# Design review: an antibody Fv against the sulfite reductase hemoprotein beta-component

The target was a stretch of the sulfite reductase (NADPH) hemoprotein beta-component from Gammaproteobacteria, possibly one domain of it. Everything below, structures and outcomes alike, was computed; no binding was measured in an assay.

Target: MWQSHVAEVGLVGKAPDRYNLHLGGNKEGTRVPKMYKENISSAQILEELDLLVEQWSQDRKADEAFGDFVIRAGVVPEVLVSKRDFHA

The starting design was an antibody Fv, with residues numbered sequentially along each chain.

Starting design: VH: EVQLVESGGGLVQPGGSLRLSCAASGFTLDNYFMHWVRQAPGKGLEWVAATLASIGVTTYADSVKGRFTISADTSKNTAYLQMNSLRAEDTAVYYCARLDFFSDNRRFYWGQGTLVTVSS VL: DIQMTQSPSSLSASVGDRVTITCRASQSISSRLAWYQQKPGKAPKLLIYSASTLESGVPSRFSGSRSGTDFTLTISSLQPEDFATYYCQQSRLRLTFGQGTKVEIK

Here is the predicted structure of the unmutated complex.
């Protein structure tokens, strides 16, 4: 038995102030965030998150978490391409 | 209950350095934006810096960029503000705050503040 | 950055008056706006968040409203304890505050 906590949003550092932004995770860690944009700055990340959270606030279904929303809305365009992508 | 307790304020000479701490309780820092906001004597509120604590992305007000560094240690549930090259105009009460960014409400929770005085 | 233009910078009013303070955002912030009251020597106190939601324990004479990028704080009948400075705050990513409105009793 294991415990994991994977945030709905993840970053992978590439260089100073350069990151890959990952979205679509869940708080339980059973769904790992999928890469959404690569090689963007912290300023760009913050702008993207702000825009997406606004869309989520407007269009969310009842009790829909941000991570679930970005999958349903197609923000993460192909969550799983094959079985070797990711599983929580 | 949500609590934020700032510490590390004090008197420092111009050009000096100071590190503020913000100990959080009642929640974990993960997935929250942590902020520093300051208020100079007799002046309005001025936002200083923010970080998304779990991932370390940061943003700064132009007035402090290059001199201040916001950070967080999620293992200690504590946010920090490292202040270098301090100037008289940095004299203020510094508040730590939590923003519920991933929420419809975007509610903001404040600490009690810690005074920083920059004077010769 | 999103600028918050708050007006007036100060006003004088009598107990019982209806007081209105406005903030205008330089771009859309949806309902991401809070109102604070600050008395001399004290930390700011949250009155209203999400543009119109009253914080627990805040008297019902306080209300907030939004029309596009224009936001209003209203005190329906000013009380002596309402003498204070009021700030709006937008809560999108990079926070900005209005410059404050000092409410003085005539």

The binder sat over target helices running from about S42 to Q58, with an edge on the strand residues V9 to L11. In CDR-H2, VH I55 lay against target L11, V57 against S42 and L46, and T59 against L46. VH F33 in CDR-H1 also met L46. In CDR-H3, VH F101 covered target L49, D50 and V53, while F102 reached V9, V53 and F66. The rest was polar: VH D104 paired with target R60 and hydrogen-bonded to S57, VH R106 and VL R92 paired with D50, VL R32 paired with E54, and VL S30 hydrogen-bonded to E54. VL L93 rested on D50.

Each variant was judged against the best design so far, called the reference.

## 1. VH F33L and VH R106F

This variant changed F33 in CDR-H1 to leucine and R106 in CDR-H3 to phenylalanine. My guess is that F33L and R106F together strengthen binding, and the variant became the new reference. L33 kept only a light touch on target L46. R106 gave up its salt bridge with D50, and F106 lay against V53 and S57 instead. VL R32 now paired with D50 as well as E54. A likely reason is that a nonpolar ring suits V53 better than a charge does, though the two changes were not separated.

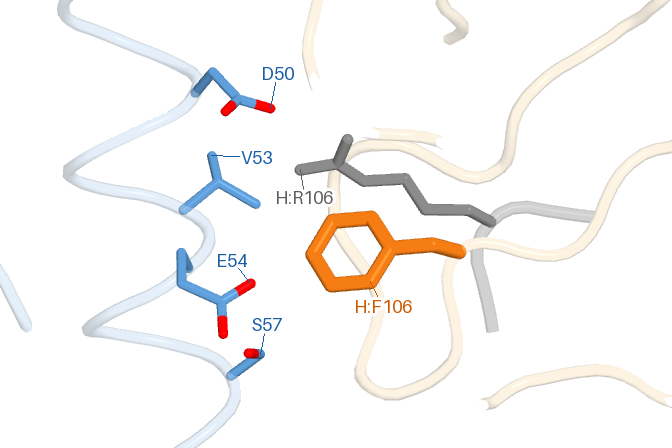
VH R106F, with the old side chain in gray, the new one in orange and target residues D50, V53, E54 and S57 in blue. The close-ups each come from a single predicted structure, whose polar contacts are dashed; the text counts only contacts that most of the models share.

## 2. VH L52S, VH S54Q and VH D104T

Two changes fell in CDR-H2 (L52S, S54Q) and one in CDR-H3 (D104T). The model says this trio weakens the interface with the target, so the reference stayed. S52 lost the slight contact L52 had made with target L46 and L49. Q54 moved to V6, giving up S54's contact and backbone hydrogen bond with H5. T104 met W56 and S57 but could not keep D104's salt bridge with R60, since threonine has no charge. That loss may have contributed, but three changes came together and none can be blamed alone.

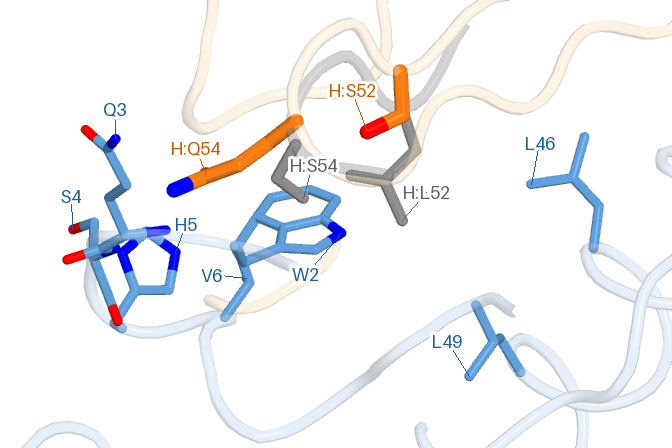
VH S54Q and L52S near target residues W2, Q3, S4, H5, V6, L46 and L49.

## 3. VH L52W and VH S103L

L52 in CDR-H2 became tryptophan, and S103 in CDR-H3 became leucine. Should L52W and S103L be adopted, the target is predicted to be held far more weakly; the reference stayed. The contacts do not explain this. W52 actually gained ground, reaching target V6, V9 and L49, and VL L93 added a backbone hydrogen bond to D50. L103 lost only the faint contact S103 had made with W56 and S57. More contact around a residue did not mean a better predicted interface.

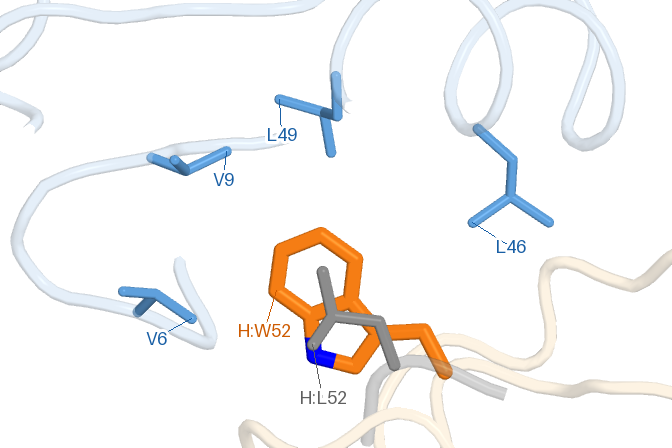
VH L52W beside target residues V6, V9, L46 and L49.

## 4. VH V57I and VL R32Y

This variant lengthened V57 in CDR-H2 to isoleucine and replaced R32 in CDR-L1 with tyrosine. My guess is that the pair weakens binding severely, and it was not carried forward. I57 kept target I45 and L46 but lost S42. R32 had paired with both D50 and E54; Y32 turned to S57, with a hydrogen bond and side-chain contact. The probable cost was the missing positive charge beside two acidic residues, although V57I may have shared in it.

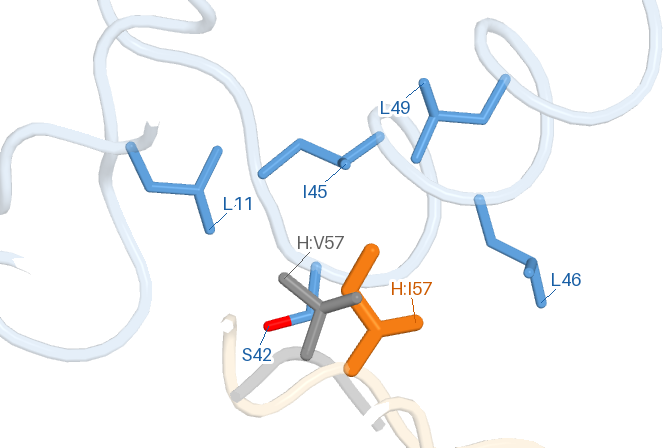
VH V57I among target residues L11, S42, I45, L46 and L49.

## 5. VH F106L and VL R92S

F106, at the end of CDR-H3, became leucine, and R92 in CDR-L3 became serine. The model says these changes greatly weaken the interface with the target, so the reference held. L106 kept only a faint contact with target V53 and lost S57. S92 could no longer form R92's salt bridge with D50 and merely grazed that residue. Losing the charge opposite D50 is a reasonable explanation, but the smaller side chain at 106 could equally have mattered.

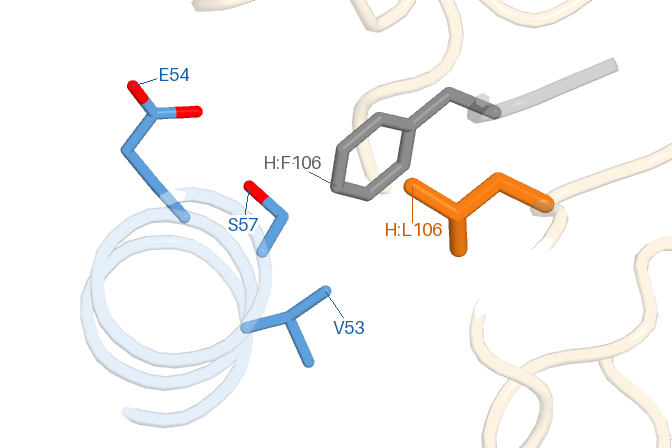
VH F106L near target residues V53, E54 and S57.

## 6. VH T58N and VL S91F

T58 in CDR-H2 became asparagine, and S91 in CDR-L3 became phenylalanine. Should both be adopted, the target is expected to be held far more weakly, and the reference was kept. Both positions sat at the margin of the interface. T58 had lightly touched target S42, A43 and L46, and N58 kept only S42. S91 and F91 each made slight contact with D50. VL S30 also lost its hydrogen bond to Q58. These small differences do not account for so large a predicted drop.

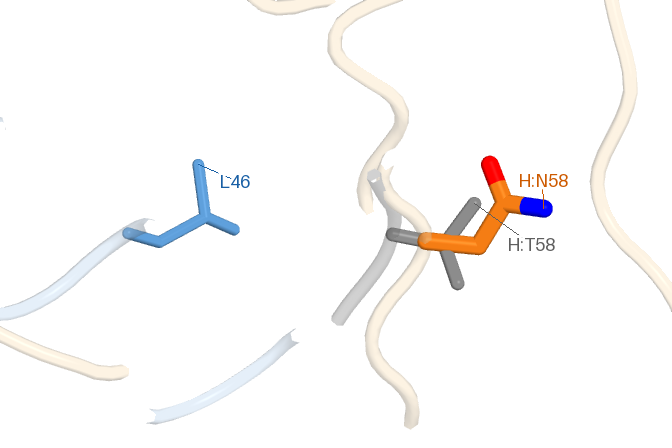
VH T58N beside target residue L46.

## 7. VH F102L and VH D104Y

Both changes were in CDR-H3. My guess is that F102L with D104Y weakens binding by a wide margin; the reference was unchanged. F102 had rested against target V53 and F66, whereas L102 only brushed V53 and W56. Y104 stayed with R60 through a hydrogen bond and side-chain contact, but the salt bridge was gone. Leucine's smaller, non-aromatic side chain probably filled the space near F66 less well, though D104Y may also have contributed.

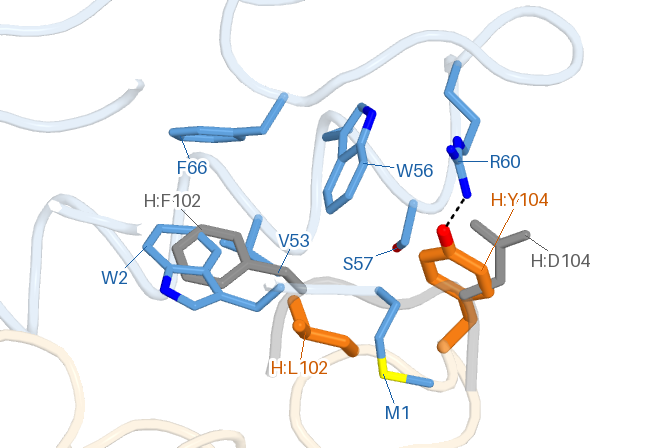
VH F102L and D104Y near target residues M1, W2, V53, W56, S57, R60 and F66.

## 8. VH F101Y and VH F102L

This variant altered two neighboring aromatics in CDR-H3. The model says F101Y and F102L leave the interface with the target much weaker, and the reference stayed in place. Y101 held on to target L49 but lost D50 and V53. L102 kept F66 but lost V53. Both side chains therefore withdrew from V53. Tyrosine's added polar group may suit this largely nonpolar patch poorly, but the two changes cannot be told apart.

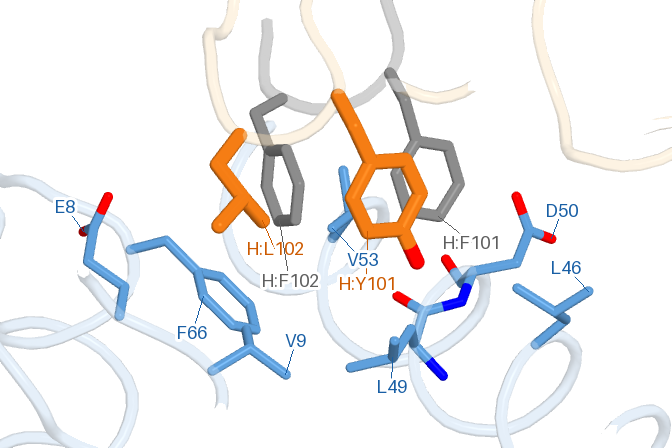
VH F102L and F101Y near target residues E8, V9, L46, L49, D50, V53 and F66.

## 9. VH I55Q and VL R92N

I55 in CDR-H2 became glutamine, and R92 in CDR-L3 became asparagine. Should they be adopted, the target would, by prediction, be held far more weakly; the reference remained. The binder settled in a somewhat different position. Q55 kept target L11 but lost S4 and V9. N92 still touched D50, without the salt bridge. VH F102 gained V9 and L49, while VL S30 lost its hydrogen bonds to E54 and Q58. The lost charge opposite D50 was a probable cost, but I55Q came with it.

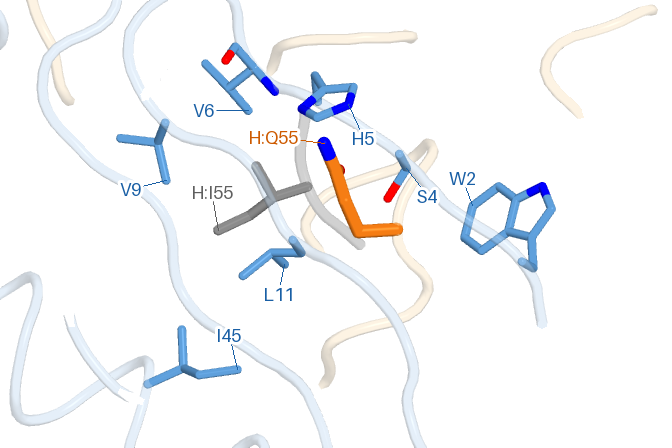
VH I55Q near target residues W2, S4, H5, V6, V9, L11 and I45.

## 10. VH S54R, VH V57S and VH F101L

Two changes were in CDR-H2 and one, F101L, in CDR-H3. My guess is that this combination weakens binding badly, so it was set aside. R54 lost S54's contact and backbone hydrogen bond with target H5, and only skimmed V6. S57 kept S42 and L46 but lost I45. L101 kept L49 but not D50 or V53. New contacts from VH F102 to V9, and from D104 to W56 and R60, did not compensate. Smaller side chains at 57 and 101 probably covered less nonpolar surface.

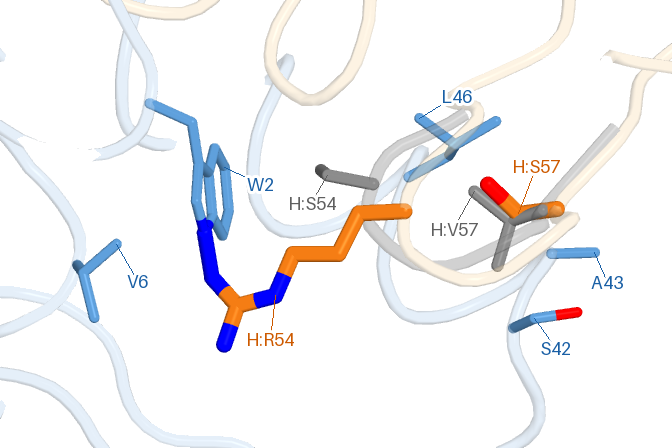
VH V57S and S54R, with the old binder laid onto the new pose, near target residues W2, V6, S42, A43 and L46.

## 11. VH N31A and VH F101I

N31 in CDR-H1 became alanine, and F101 in CDR-H3 became isoleucine. The model says the pair weakens the interface with the target, and the reference was retained. Position 31 had no lasting contact with the target before or after. F101 had covered L49, D50 and V53, while I101 kept only a light touch on V53. The contacts therefore point to F101I: isoleucine lacks the broad aromatic ring. That is an inference, since F101I was not tried alone.

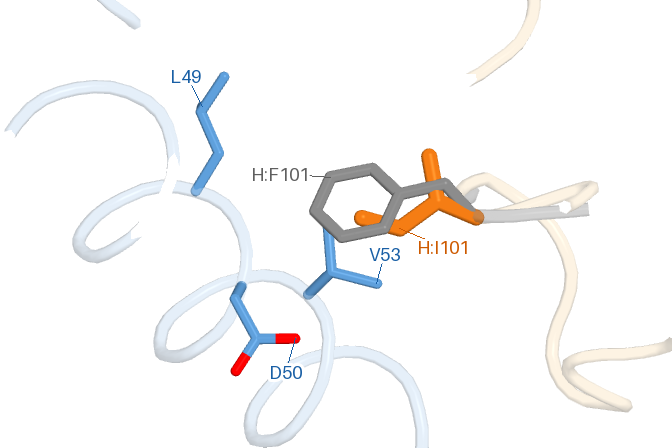
VH F101I beside target residues L49, D50 and V53.

## 12. VH F101N and VH D104E

Both changes were in CDR-H3. Should F101N and D104E be adopted, the target is predicted to be held far more weakly; the reference did not change. N101 retained only a slight contact with target V53, losing L49 and D50. E104 kept the negative charge but not the salt bridge, and just touched R60. Small gains by VL R32 on E54 and VL R92 on L51 did not offset this. Asparagine is small and polar, which probably suits L49 and V53 poorly.

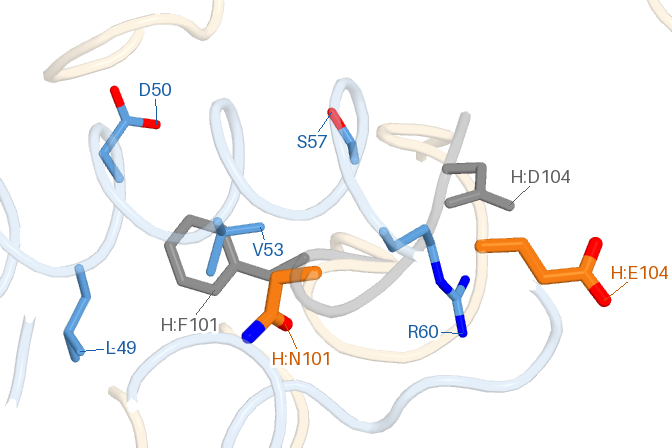
VH F101N and D104E near target residues L49, D50, V53, S57 and R60.

## 13. VH V57L, VH T59F and VL S30R

This variant enlarged two CDR-H2 side chains and put an arginine in CDR-L1. My guess is that the three together weaken binding, and the reference stayed. L57 gained target L11 but lost L46, and F59 added S42 to L46. R30 exchanged S30's hydrogen bonds to E54 and Q58 for salt bridges with D50 and E54. The binder also shifted, and VH F101 lost D50 while F106 lost S57. Those CDR-H3 losses may have outweighed the added charge pairing, but no single change can be held responsible.

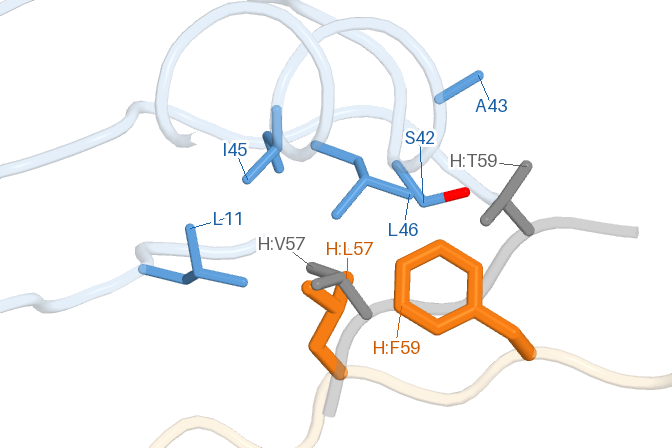
VH V57L and T59F near target residues L11, S42, A43, I45 and L46.

## 14. VH T58S, VH L99H and VH D104P

T58S was in CDR-H2; L99H and D104P were in CDR-H3. The model says this trio strengthens the interface with the target, and it became the new reference. S58 kept the same light contacts as T58, and position 99 had no lasting target contact either way. P104 gave up D104's salt bridge with R60 but rested against W56, S57 and R60. VL L93 gained a backbone hydrogen bond to D50. Proline's nonpolar ring probably suits W56, although the benefit was not isolated to D104P.

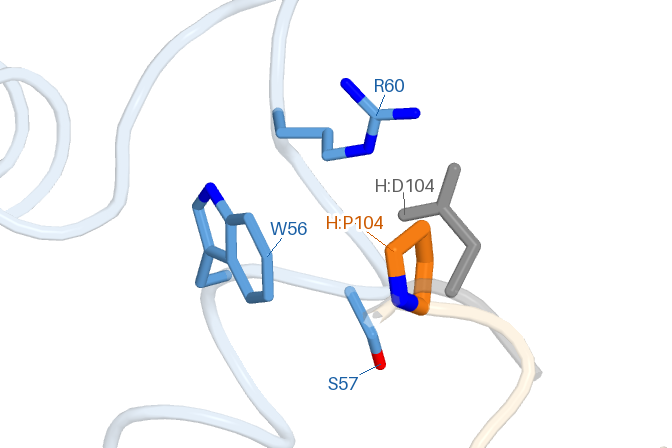
VH D104P beside target residues W56, S57 and R60.

## 15. VH V57Y, VH T59W and VH F102Y

Two CDR-H2 changes were joined by F102Y in CDR-H3. Should this set be adopted, the target is expected to be held far more weakly, so the reference was kept. Y57 lost target I45, and W59 kept L46 but lost A43. Y102 gave up F102's firm contact with V53 and F66 for glancing ones with V6, V9, L49 and W56. Tyrosine's polar group may be unwelcome in that nonpolar setting, but the other two changes could also have contributed.

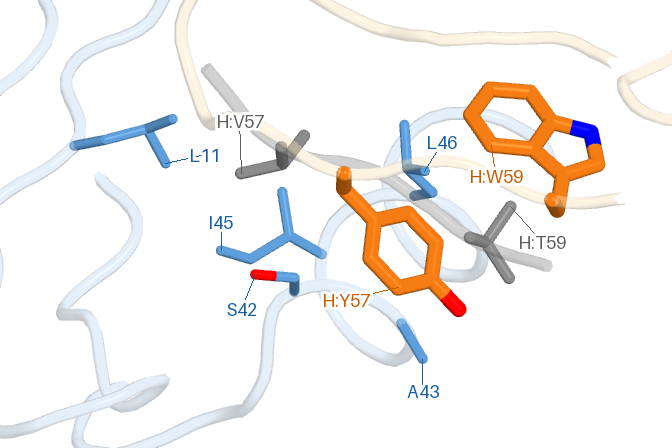
VH V57Y and T59W near target residues L11, S42, A43, I45 and L46.

## 16. VH L52M and VH I55T

Both changes were in CDR-H2. My guess is that L52M with I55T leaves binding about unchanged, and the reference was not replaced. M52 kept target L46 and added L49. T55 kept L11 but lost V9, probably because threonine offers less nonpolar surface than isoleucine. The gain and the loss may have cancelled, but the pair cannot show what either change would do alone.

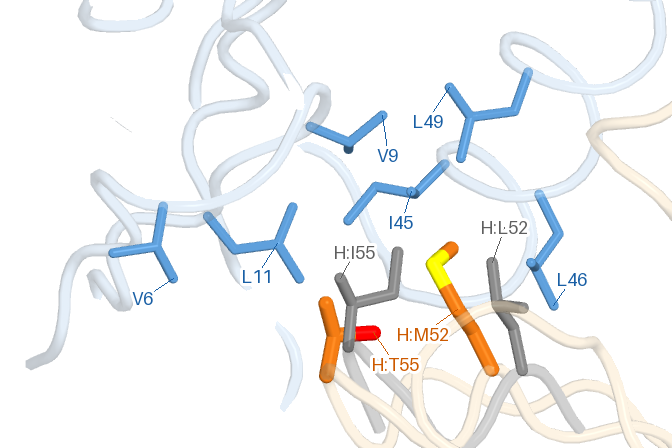
VH I55T and L52M near target residues V6, V9, L11, I45, L46 and L49.

## 17. VH F101V, VH F106M and VL S30T

Two CDR-H3 aromatics became smaller or more flexible side chains, and S30 in CDR-L1 became threonine. The model says the trio greatly weakens the interface with the target; the reference stood. V101 kept target V53 but lost L49 and D50. M106 kept V53 and S57 and even added W56. T30 touched E54 and Q58 but lost the hydrogen bond to E54. Valine is too small to replace phenylalanine's reach, a likely part of the cost, though the changes were not separated.

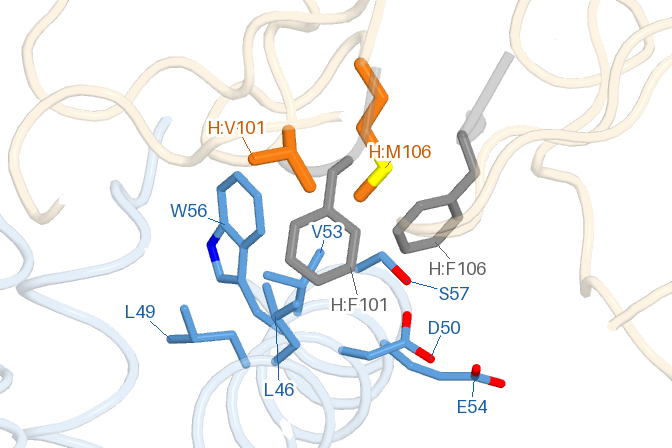
VH F101V and F106M near target residues L46, L49, D50, V53, E54, W56 and S57.

## 18. VH I55L and VH T59W

Both changes were in CDR-H2. Should I55L and T59W be adopted, the target is predicted to be held more tightly, and the variant became the new reference. L55 kept target V9 and L11 and added G10. W59 gained S42, through side-chain contact and a hydrogen bond to its backbone, while keeping L46. VH V57 exchanged I45 for L11 and Y19. The larger nonpolar surface at 59 probably helped, but the two changes share the credit.

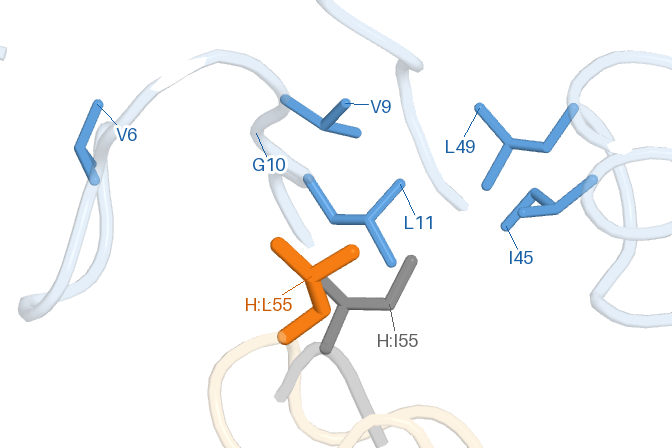
VH I55L near target residues V6, V9, G10, L11, I45 and L49.

## The final design

The last reference was the best design overall, and its predicted binding was far better than the starting design's. It carried VH F33L, I55L, T58S, T59W, L99H, D104P and R106F, with VL unchanged.

Final design: VH: EVQLVESGGGLVQPGGSLRLSCAASGFTLDNYLMHWVRQAPGKGLEWVAATLASLGVSWYADSVKGRFTISADTSKNTAYLQMNSLRAEDTAVYYCARHDFFSPNFRFYWGQGTLVTVSS VL: DIQMTQSPSSLSASVGDRVTITCRASQSISSRLAWYQQKPGKAPKLLIYSASTLESGVPSRFSGSRSGTDFTLTISSLQPEDFATYYCQQSRLRLTFGQGTKVEIK

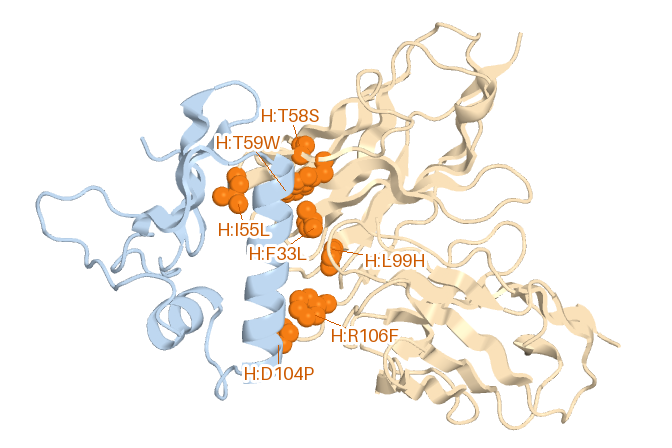
The whole final complex, with the target in pale blue, the binder in pale orange and the side chains that differ from the start as orange spheres.

## What this target wants from a binder

The predictions favor a nonpolar, aromatic CDR-H3. VH F101 should stay phenylalanine to cover target L49, D50 and V53: tyrosine, leucine, isoleucine, asparagine and valine all appeared in variants predicted to be weaker, with F101I the clearest case. VH F102 also looks best as phenylalanine against V9, V53 and F66, since leucine and tyrosine both came with large predicted losses. Phenylalanine is favored at VH 106, beside V53 and S57. At VH 104, proline against W56, S57 and R60 was the only replacement for aspartate found in an improved variant.

In CDR-H2, the predictions favor leucine at VH 55, facing V9 to L11. Threonine was tolerated alongside L52M, while glutamine appeared in a much weaker variant. Valine is the safest choice at 57, where isoleucine, serine, leucine and tyrosine all came with predicted losses. Tryptophan at 59, near S42 and L46, did well with I55L but not with V57Y and F102Y, so its company matters.

On VL, positive charge is favored opposite the acidic D50 and E54: keep R32 and R92, and keep S30 for its hydrogen bonds to E54 and Q58. Avoid small or polar replacements in the CDR-H3 core, and do not assume that extra contacts will improve the predicted binding, as L52W with S103L showed. Most changes were tried in combination, so these preferences are best tested one position at a time.